# Side-chain changes in a minibinder against MraZ

The binder covered a patch of the transcriptional regulator MraZ made of strands, neighbouring loops and the edge of a helix. This surface offered a run of acidic side chains, a small hydrophobic area and several basic residues. Every structure and effect on binding described here was a computed estimate, and none was measured.

Target sequence: MFGGVSTLNLDSKGRLAIPARHREVLSAHCAGKLVITVEPAGCLLIYPEPDWIPVRDKLNQLSGAQTQIRRVIVGHAEETDMDNAGRVLIPPRLRQIAGLDKEVALVGMGNKFELWDDARWAAQTANVLAIDPAELAQQMQGIVL

Starting binder, 70 residues: SPLPDSELSPGERRERRARKRRELLANLAFYRRKRAENRAEPDAGSQRGRDWIKYYTEMIAETKEALAAL

The predicted pose of the binder on its target:
């Protein structure tokens, strides 16, 4: 459903202008209804509301040591809507947690997006590209590109 | 980028202004609805609820200013 990376700027209010190619899909799929939460790796997750619900329900079934992870991911989740101009407010608390300022990378991940500080996303890319080919093949175990 | 008004005919300028007015009115209706929805939530008095209500209140004001400037 969603793929590719878009380098964008948050505006002075912390709004993200959703790329036009994704706006049509979001309007048809979820009427612009989104859920934004934290990802422990240091980004934000942006789900269409229909795709968030099964993830939330699965997280709420966790027990033991996983309960604390659930509390953070479910507890920080905020419902938001894309406006008629295709803009979404990224709540200030979530921006602070993910270290977002102005330059961001919106990364399509199939049924969701990740939203990263752009410099940190560039570092993620550089780190993966620097992995020794033999080590990368070992980590990929059975996945053929 | 849209052409400047000086490069448009009078009819084209009227249509551009009318289209912009319709877009702003649609945004205003959307922001008013969202503010009302957030005010109706059980957690409207929480920090999260107050932040969303403040945001949509600001958007309503900015949209009204843009409409008045047409």
């Amino acid at each position: 459903m969603f793929g590719g990376v878009s380098t964008l700027n948050l505006d002075s209010k912390g709004r993200l202008a959703i790329p036009a190619r994704h706006r049509e899909v979001l309007s048809a799929h979820c009427a612009g209804k989104l859920v934004i939460t934290v990802e422990p790796a240091g980004c934000l997750l942006i789900y269409p509301e229909p795709d968030w619900i099964p993830v939330r329900d699965k997280l709420n079934q966790l027990s033991g040591a996983q309960t604390q992870i659930r509390r953070v991911i479910v507890g920080h989740a905020e419902e938001t809507d894309m406006d008629n101009a295709g803009r979404v407010l990224i709540p200030p608390r979530l921006r602070q947690i993910a270290g977002l300022d102005k330059e961001v990378a919106l990364v399509g991940m199939g049924n969701k997006f990740e939203l990263w500080d752009d410099a940190r996303w560039a570092a993620q890319t550089a780190n993966v590209l620097a992995i020794d080919p033999a080590e990368l093949a070992q980590q990929m175990q059975g996945i053929v590109l | 980028s849209p052409l400047p008004d000086s490069e448009l005919s009078p009819g084209e300028r009227r249509e551009r202004r009318a289209r912009k007015r319709r877009e702003l009115l649609a945004n205003l209706a959307f922001y008013r609805r969202k503010r009302a929805e957030n005010r109706a939530e059980p957690d409207a008095g929480s920090q999260r609820g107050r932040d969303w209500i403040k945001y949509y209140t600001e958007m309503i004001a900015e949209t009204k200013e843009a409409l008045a400037a047409l």

The starting design used two helices. On helix 1, binder F30, Y31 and K34 met the acidic stretch around target D81 and D83, while the backbone of binder A26 hydrogen-bonded to target N84. On helix 2, binder W52 and Y55 lay against target L89, and binder E58, M59 and E62 gathered around target K13. Each round changed the best design so far and was compared with it.

## Round 1: E62W

With E62W in the binder, predicted binding to the target went down. The glutamate had formed a salt bridge with target K13, and the tryptophan variant could not be placed reliably. Trading a complementary charge for a bulky neutral ring was a likely cause. The change was dropped.

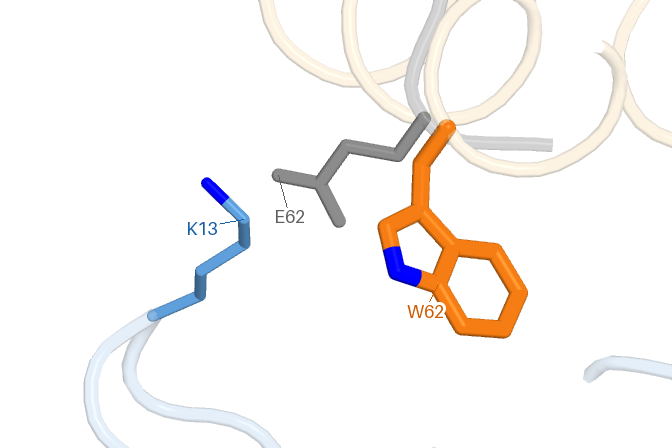
E62W near target K13, with the old side chain in gray, the new one in orange and the target in blue. The close-ups each come from a single predicted structure, whose polar contacts are dashed; the text goes by what most predictions agree on, which may be fewer bonds.

## Round 2: E58L

Variant E58L was predicted to preserve affinity. Binder E58 had also formed a salt bridge with target K13, and leucine rested against that lysine instead. Lysine has a long hydrocarbon stem, so nonpolar contact may have compensated for the lost charge pair. The starting design remained the best so far.

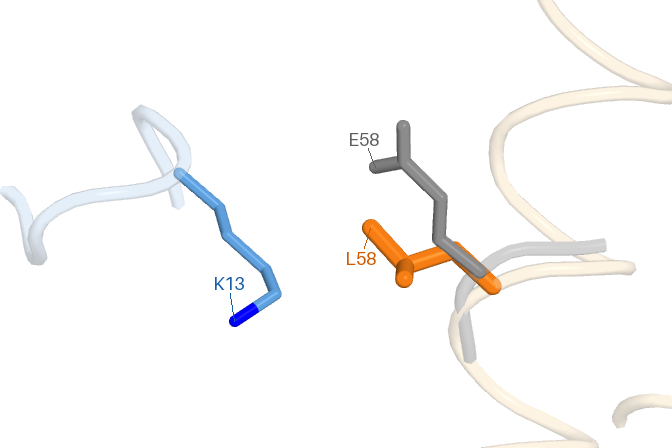
E58L beside target K13.

## Round 3: F30V/Y31R/E62Y

In the F30V/Y31R/E62Y variant, modelled binding was far weaker than in the best design so far. Binder F30 had covered target D81 and D83, binder Y31 had hydrogen-bonded to target D83 and R87, and binder E62 had paired with target K13. No dependable complex emerged, and the loss could not be assigned to any one change. None was kept.

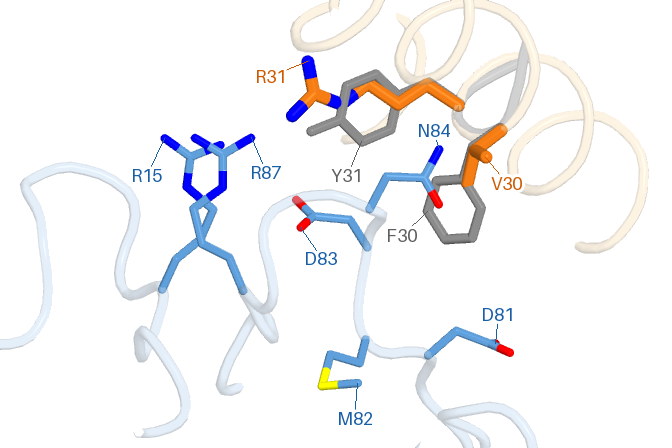
Y31R and F30V laid onto the earlier pose, near target R15, D81, D83 and R87.

## Round 4: Y31R/K34A/E58D

Making Y31R/K34A/E58D sent predicted binding sharply down, and the set was discarded. Alanine removed the charge that had paired with target D81, aspartate shortened the reach toward target K13, and arginine replaced the tyrosine bonded to target D83 and R87. Repulsion from target R87 may have contributed, but the variant's position was uncertain and the changes were not separated.

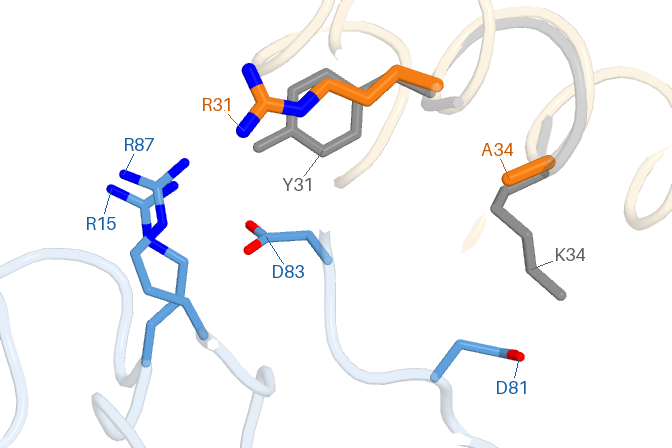
Y31R and K34A laid onto the earlier pose, with target R15, D81, D83 and R87.

## Round 5: F30D

F30D was computed to lower affinity. The phenylalanine ring had lain across target D81 and D83, and with aspartate there was no trustworthy bound arrangement. A negative charge beside those acidic residues would probably be repelled, and the short side chain would cover less surface. The binder kept F30.

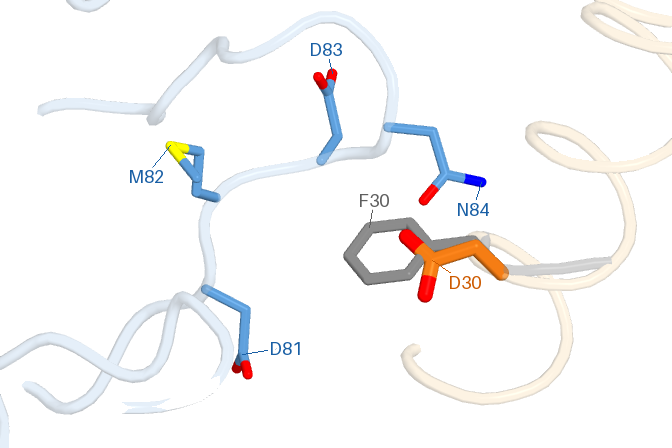
F30D laid onto the earlier pose, beside target D81, M82, D83 and N84.

## Round 6: D5S/K20R/A68R

In the D5S/K20R/A68R variant, predicted binding was about as strong as in the best design so far. Binder position 5 sat in a loop, 20 in helix 1 and 68 in helix 2. None touched the target consistently before or after, which fitted the neutral result. The changes were not carried forward.

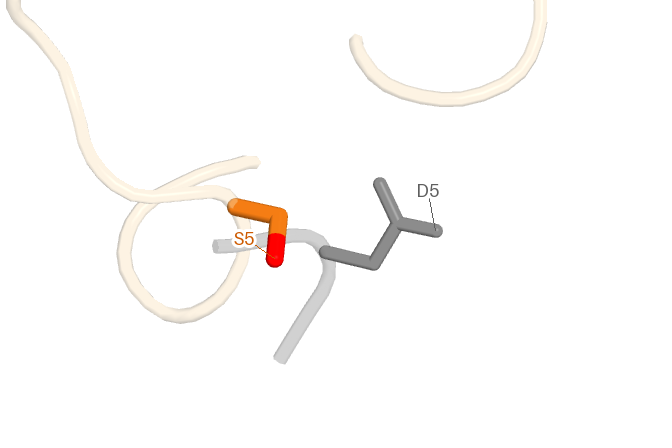
D5S with the old binder laid onto the new pose and no target residue close enough to draw.

## Round 7: Y31S/W52Q/Y55L

With Y31S/W52Q/Y55L, expected binding fell steeply. Besides the hydrogen bonds of binder Y31, the set disturbed binder W52, which had bonded to target E78 and leaned on target T80, L89 and P91, and binder Y55, which had touched target R15 and L89. The variant had no well-defined placement. Losing so much aromatic surface at once was a plausible cause, though each ring's share was unknown. The set was dropped.

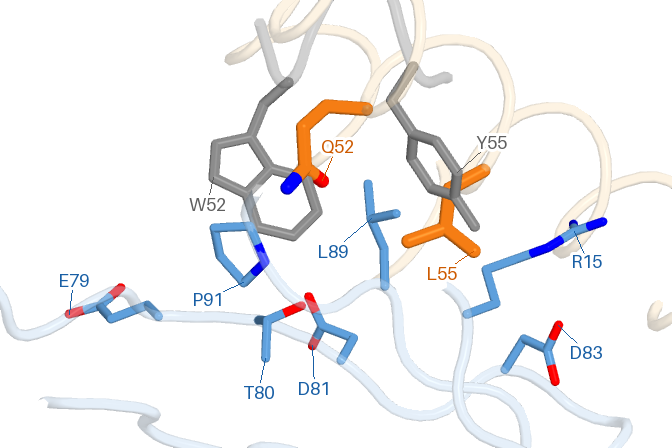
W52Q and Y55L among target residues including R15, T80, L89 and P91.

## Round 8: K34F

K34F was predicted to lower affinity greatly and was not kept. Binder K34 had formed a salt bridge with target D81, despite lying near the like charge of target K33. Phenylalanine removed both the attraction and the repulsion, and the complex became uncertain. This suggested that the salt bridge mattered more, or that a rigid ring fitted this polar spot poorly.

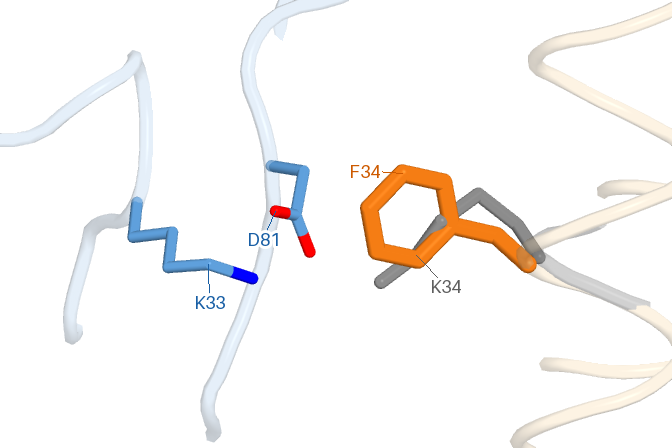
K34F laid onto the earlier pose, with target K33 and D81.

## Round 9: Y55H

In the Y55H variant, computed binding was weaker than in the best design so far. Tyrosine had rested against target R15 and L89, whereas the histidine variant gave no reliable contacts to inspect. Its smaller, more polar ring probably covered the leucine less well. Binder Y55 stayed.

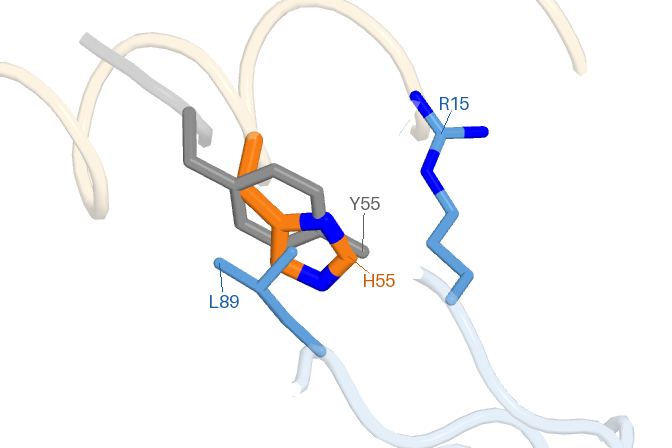
Y55H next to target R15 and L89.

## Round 10: E58Y

Introducing E58Y drove predicted binding far down, so it was dropped. The glutamate that had paired with target K13 was gone, and no convincing docked structure remained. Because leucine had been tolerated here, charge loss alone could not explain the result. The larger, stiffer tyrosine may have been hard to accommodate.

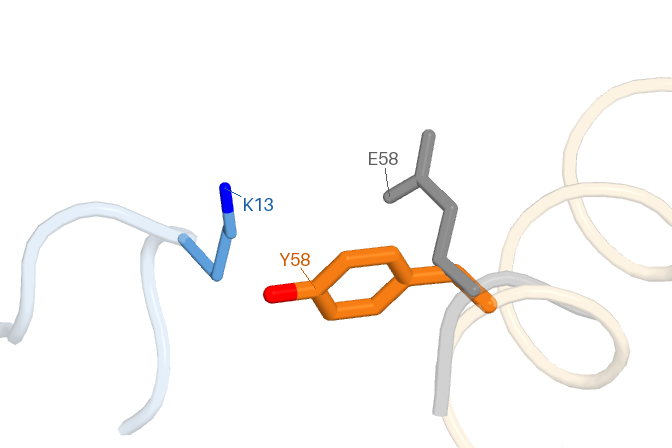
E58Y beside target K13.

## Round 11: F30M

F30M was predicted to enhance affinity. Methionine lay against target D81 and D83 just as phenylalanine had, and binder N27 gained contact with target D83. A flexible, uncharged chain may have let helix 1 settle more closely, without the repulsion suspected for aspartate. The F30M variant became the best design so far.

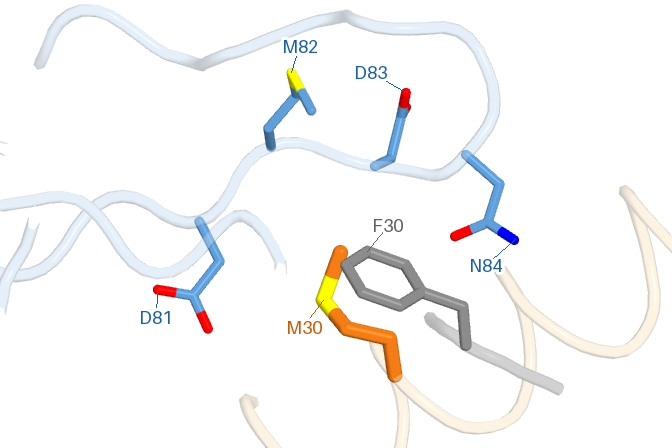
F30M against target D81, M82, D83 and N84.

## Round 12: M59F

In the M59F variant, modelled binding was stronger than with F30M alone. Methionine had touched only target K13, while phenylalanine also reached target R15 and L89. The ring probably linked the stems of the basic residues to the hydrophobic area.

Elsewhere, binder N27 gained a hydrogen bond to target N84, binder Y55 traded contact with target R15 for target P92, and binder R48 lost its packing against target E78. M59F was carried forward with F30M.

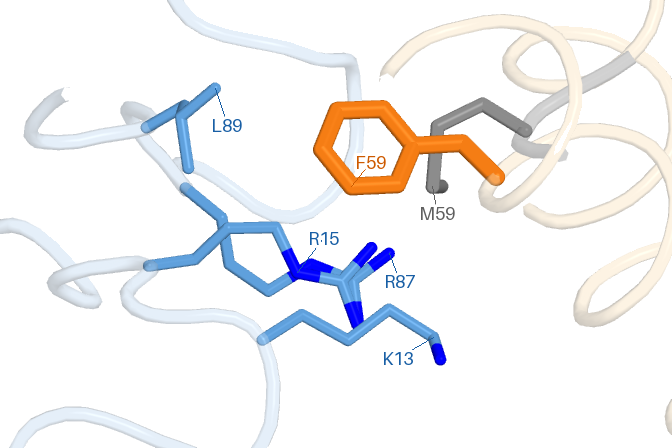
M59F among target K13, R15, R87 and L89.

## Round 13: N27E/K34R/F59A

With N27E/K34R/F59A, predicted binding dropped a long way. The binder shifted on the target. Its E27 kept a hydrogen bond to the backbone of target N84 but brought negative charge close to target D83. Binder R34 formed salt bridges with target E79 and D81, while binder A59 lost the ring's contacts. Repulsion and lost packing were both plausible costs, but neither was isolated. The set was not kept.

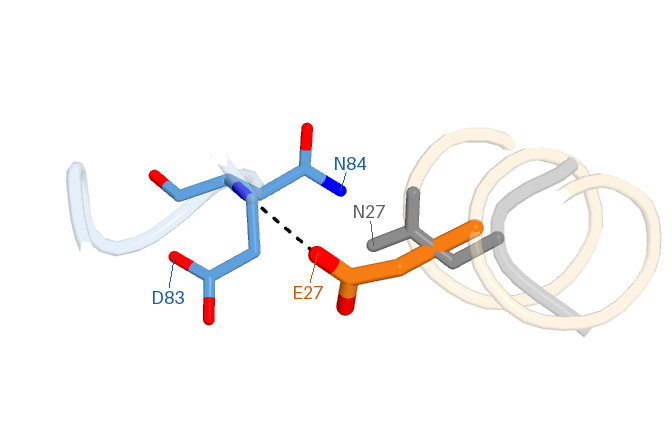
N27E near target D83 and N84, with the old binder laid onto the new pose.

## Round 14: A26G

A26G was computed to leave affinity about the same. Alanine had touched target N84 and hydrogen-bonded to it through the backbone, whereas glycine only grazed it. Binder N27 also lost a hydrogen bond to that residue, but binder E23 came into contact with it, perhaps offsetting the losses. The best design so far was unchanged.

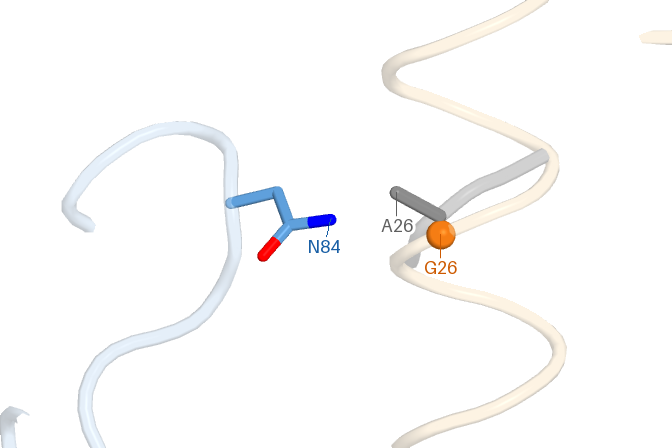
A26G beside target N84.

## Round 15: P2N

In the P2N variant, expected binding roughly matched that of the best design so far. This position lay in the binder's N-terminal loop, where neither proline nor asparagine made lasting contact with the target. The change was not carried forward.

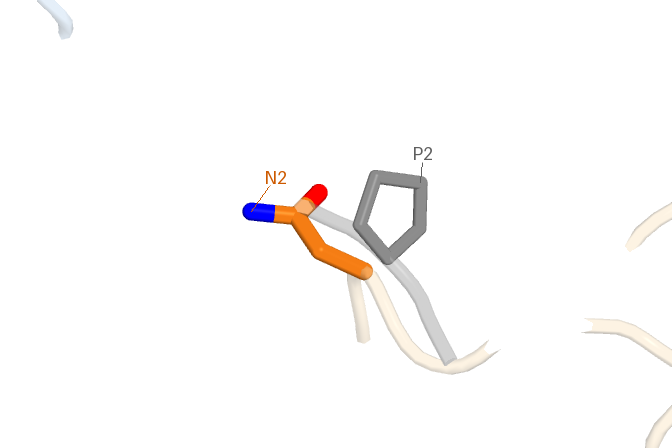
P2N, with no target residue near enough to draw.

## Round 16: N27R

Making N27R reduced predicted binding severely. Asparagine had fitted against target D83 and N84, with hydrogen bonding that included the N84 backbone. The arginine variant could not be positioned with confidence. Although a positive charge might seem suited to target D83, this loop apparently preferred a short, neutral amide. Binder N27 stayed.

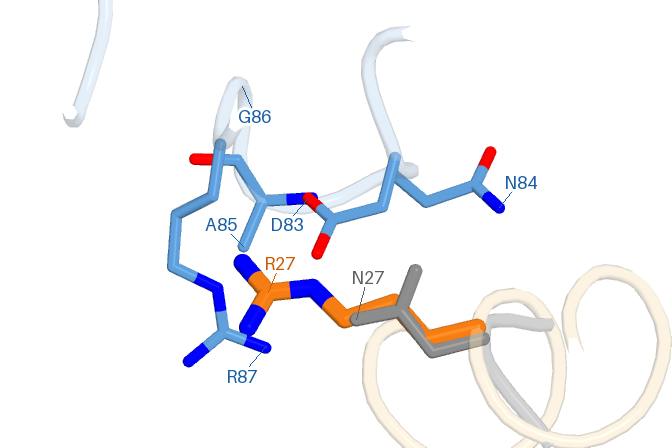
N27R laid onto the earlier pose, with target D83, N84, A85, G86 and R87.

## Round 17: A26G/E41S/W52L

Variant A26G/E41S/W52L was predicted to enhance affinity, and all three changes were kept. Binder G26 again only grazed target N84, and binder loop position 41 had no steady contact in either form. Binder W52 had hydrogen-bonded to target E78 and lain against target L89 and P91, while leucine merely brushed these and target P92.

Binder E23 gained contact and a backbone hydrogen bond with target N84, but binder N27 and Y31 lost hydrogen bonds to target N84 and R87, respectively. Binder R33 replaced binder K34 as the like charge near target K33. These contacts did not clearly explain the gain. A26G alone had been neutral, which pointed to E41S, W52L or the combination.

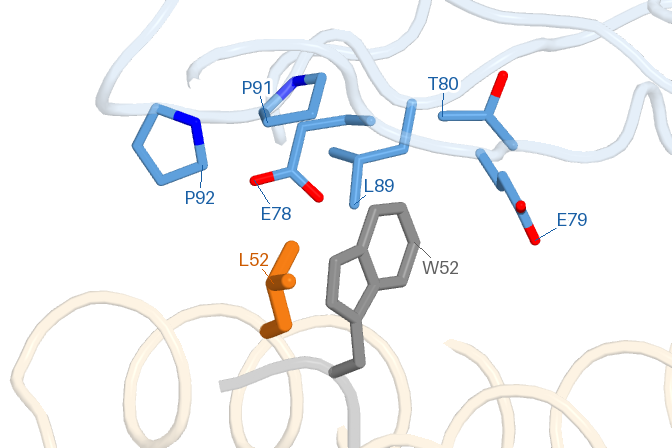
W52L near target residues including E78, L89, P91 and P92.

## The resulting design

The best design overall carried A26G/F30M/E41S/W52L/M59F. Its predicted binding was far better than that of the start, and its interface was modelled with confidence.

Final binder: SPLPDSELSPGERRERRARKRRELLGNLAMYRRKRAENRASPDAGSQRGRDLIKYYTEFIAETKEALAAL

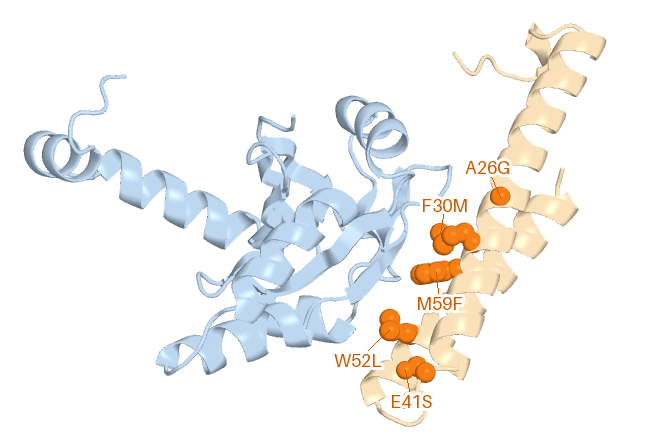
The whole final complex, with the target in pale blue, the binder in pale orange and side chains that differ from the start as orange spheres.

## What MraZ wanted from a binder

On helix 1, the predictions favored a close fit to target D81, D83 and N84. That meant a short neutral amide at binder position 27, flexible methionine at 30 and a positive side chain at 34 to pair with target D81. Binder Y31 hydrogen-bonded to target D83, and every variant replacing it fared far worse, though always alongside other changes. In the final model, binder E23 also held target N84, and binder R33 paired with target D81.

On helix 2, the predictions favored aromatic rings at binder positions 55 and 59, covering target L89 and K13, with binder Y55 also hydrogen-bonding to target R95. Complementary charges flanked them in the final model: binder R48 with target E78, binder E58 with target K13 and binder E62 with target R15. Leucine was tolerated at binder position 58, and position 52 did not need tryptophan, at least in the final combination.

The predictions disfavored aspartate at binder position 30, arginine at 27, histidine at 55, and bulky aromatics in place of the charged residues at 34, 58 and 62. Changes confined to positions away from the interface made little predicted difference.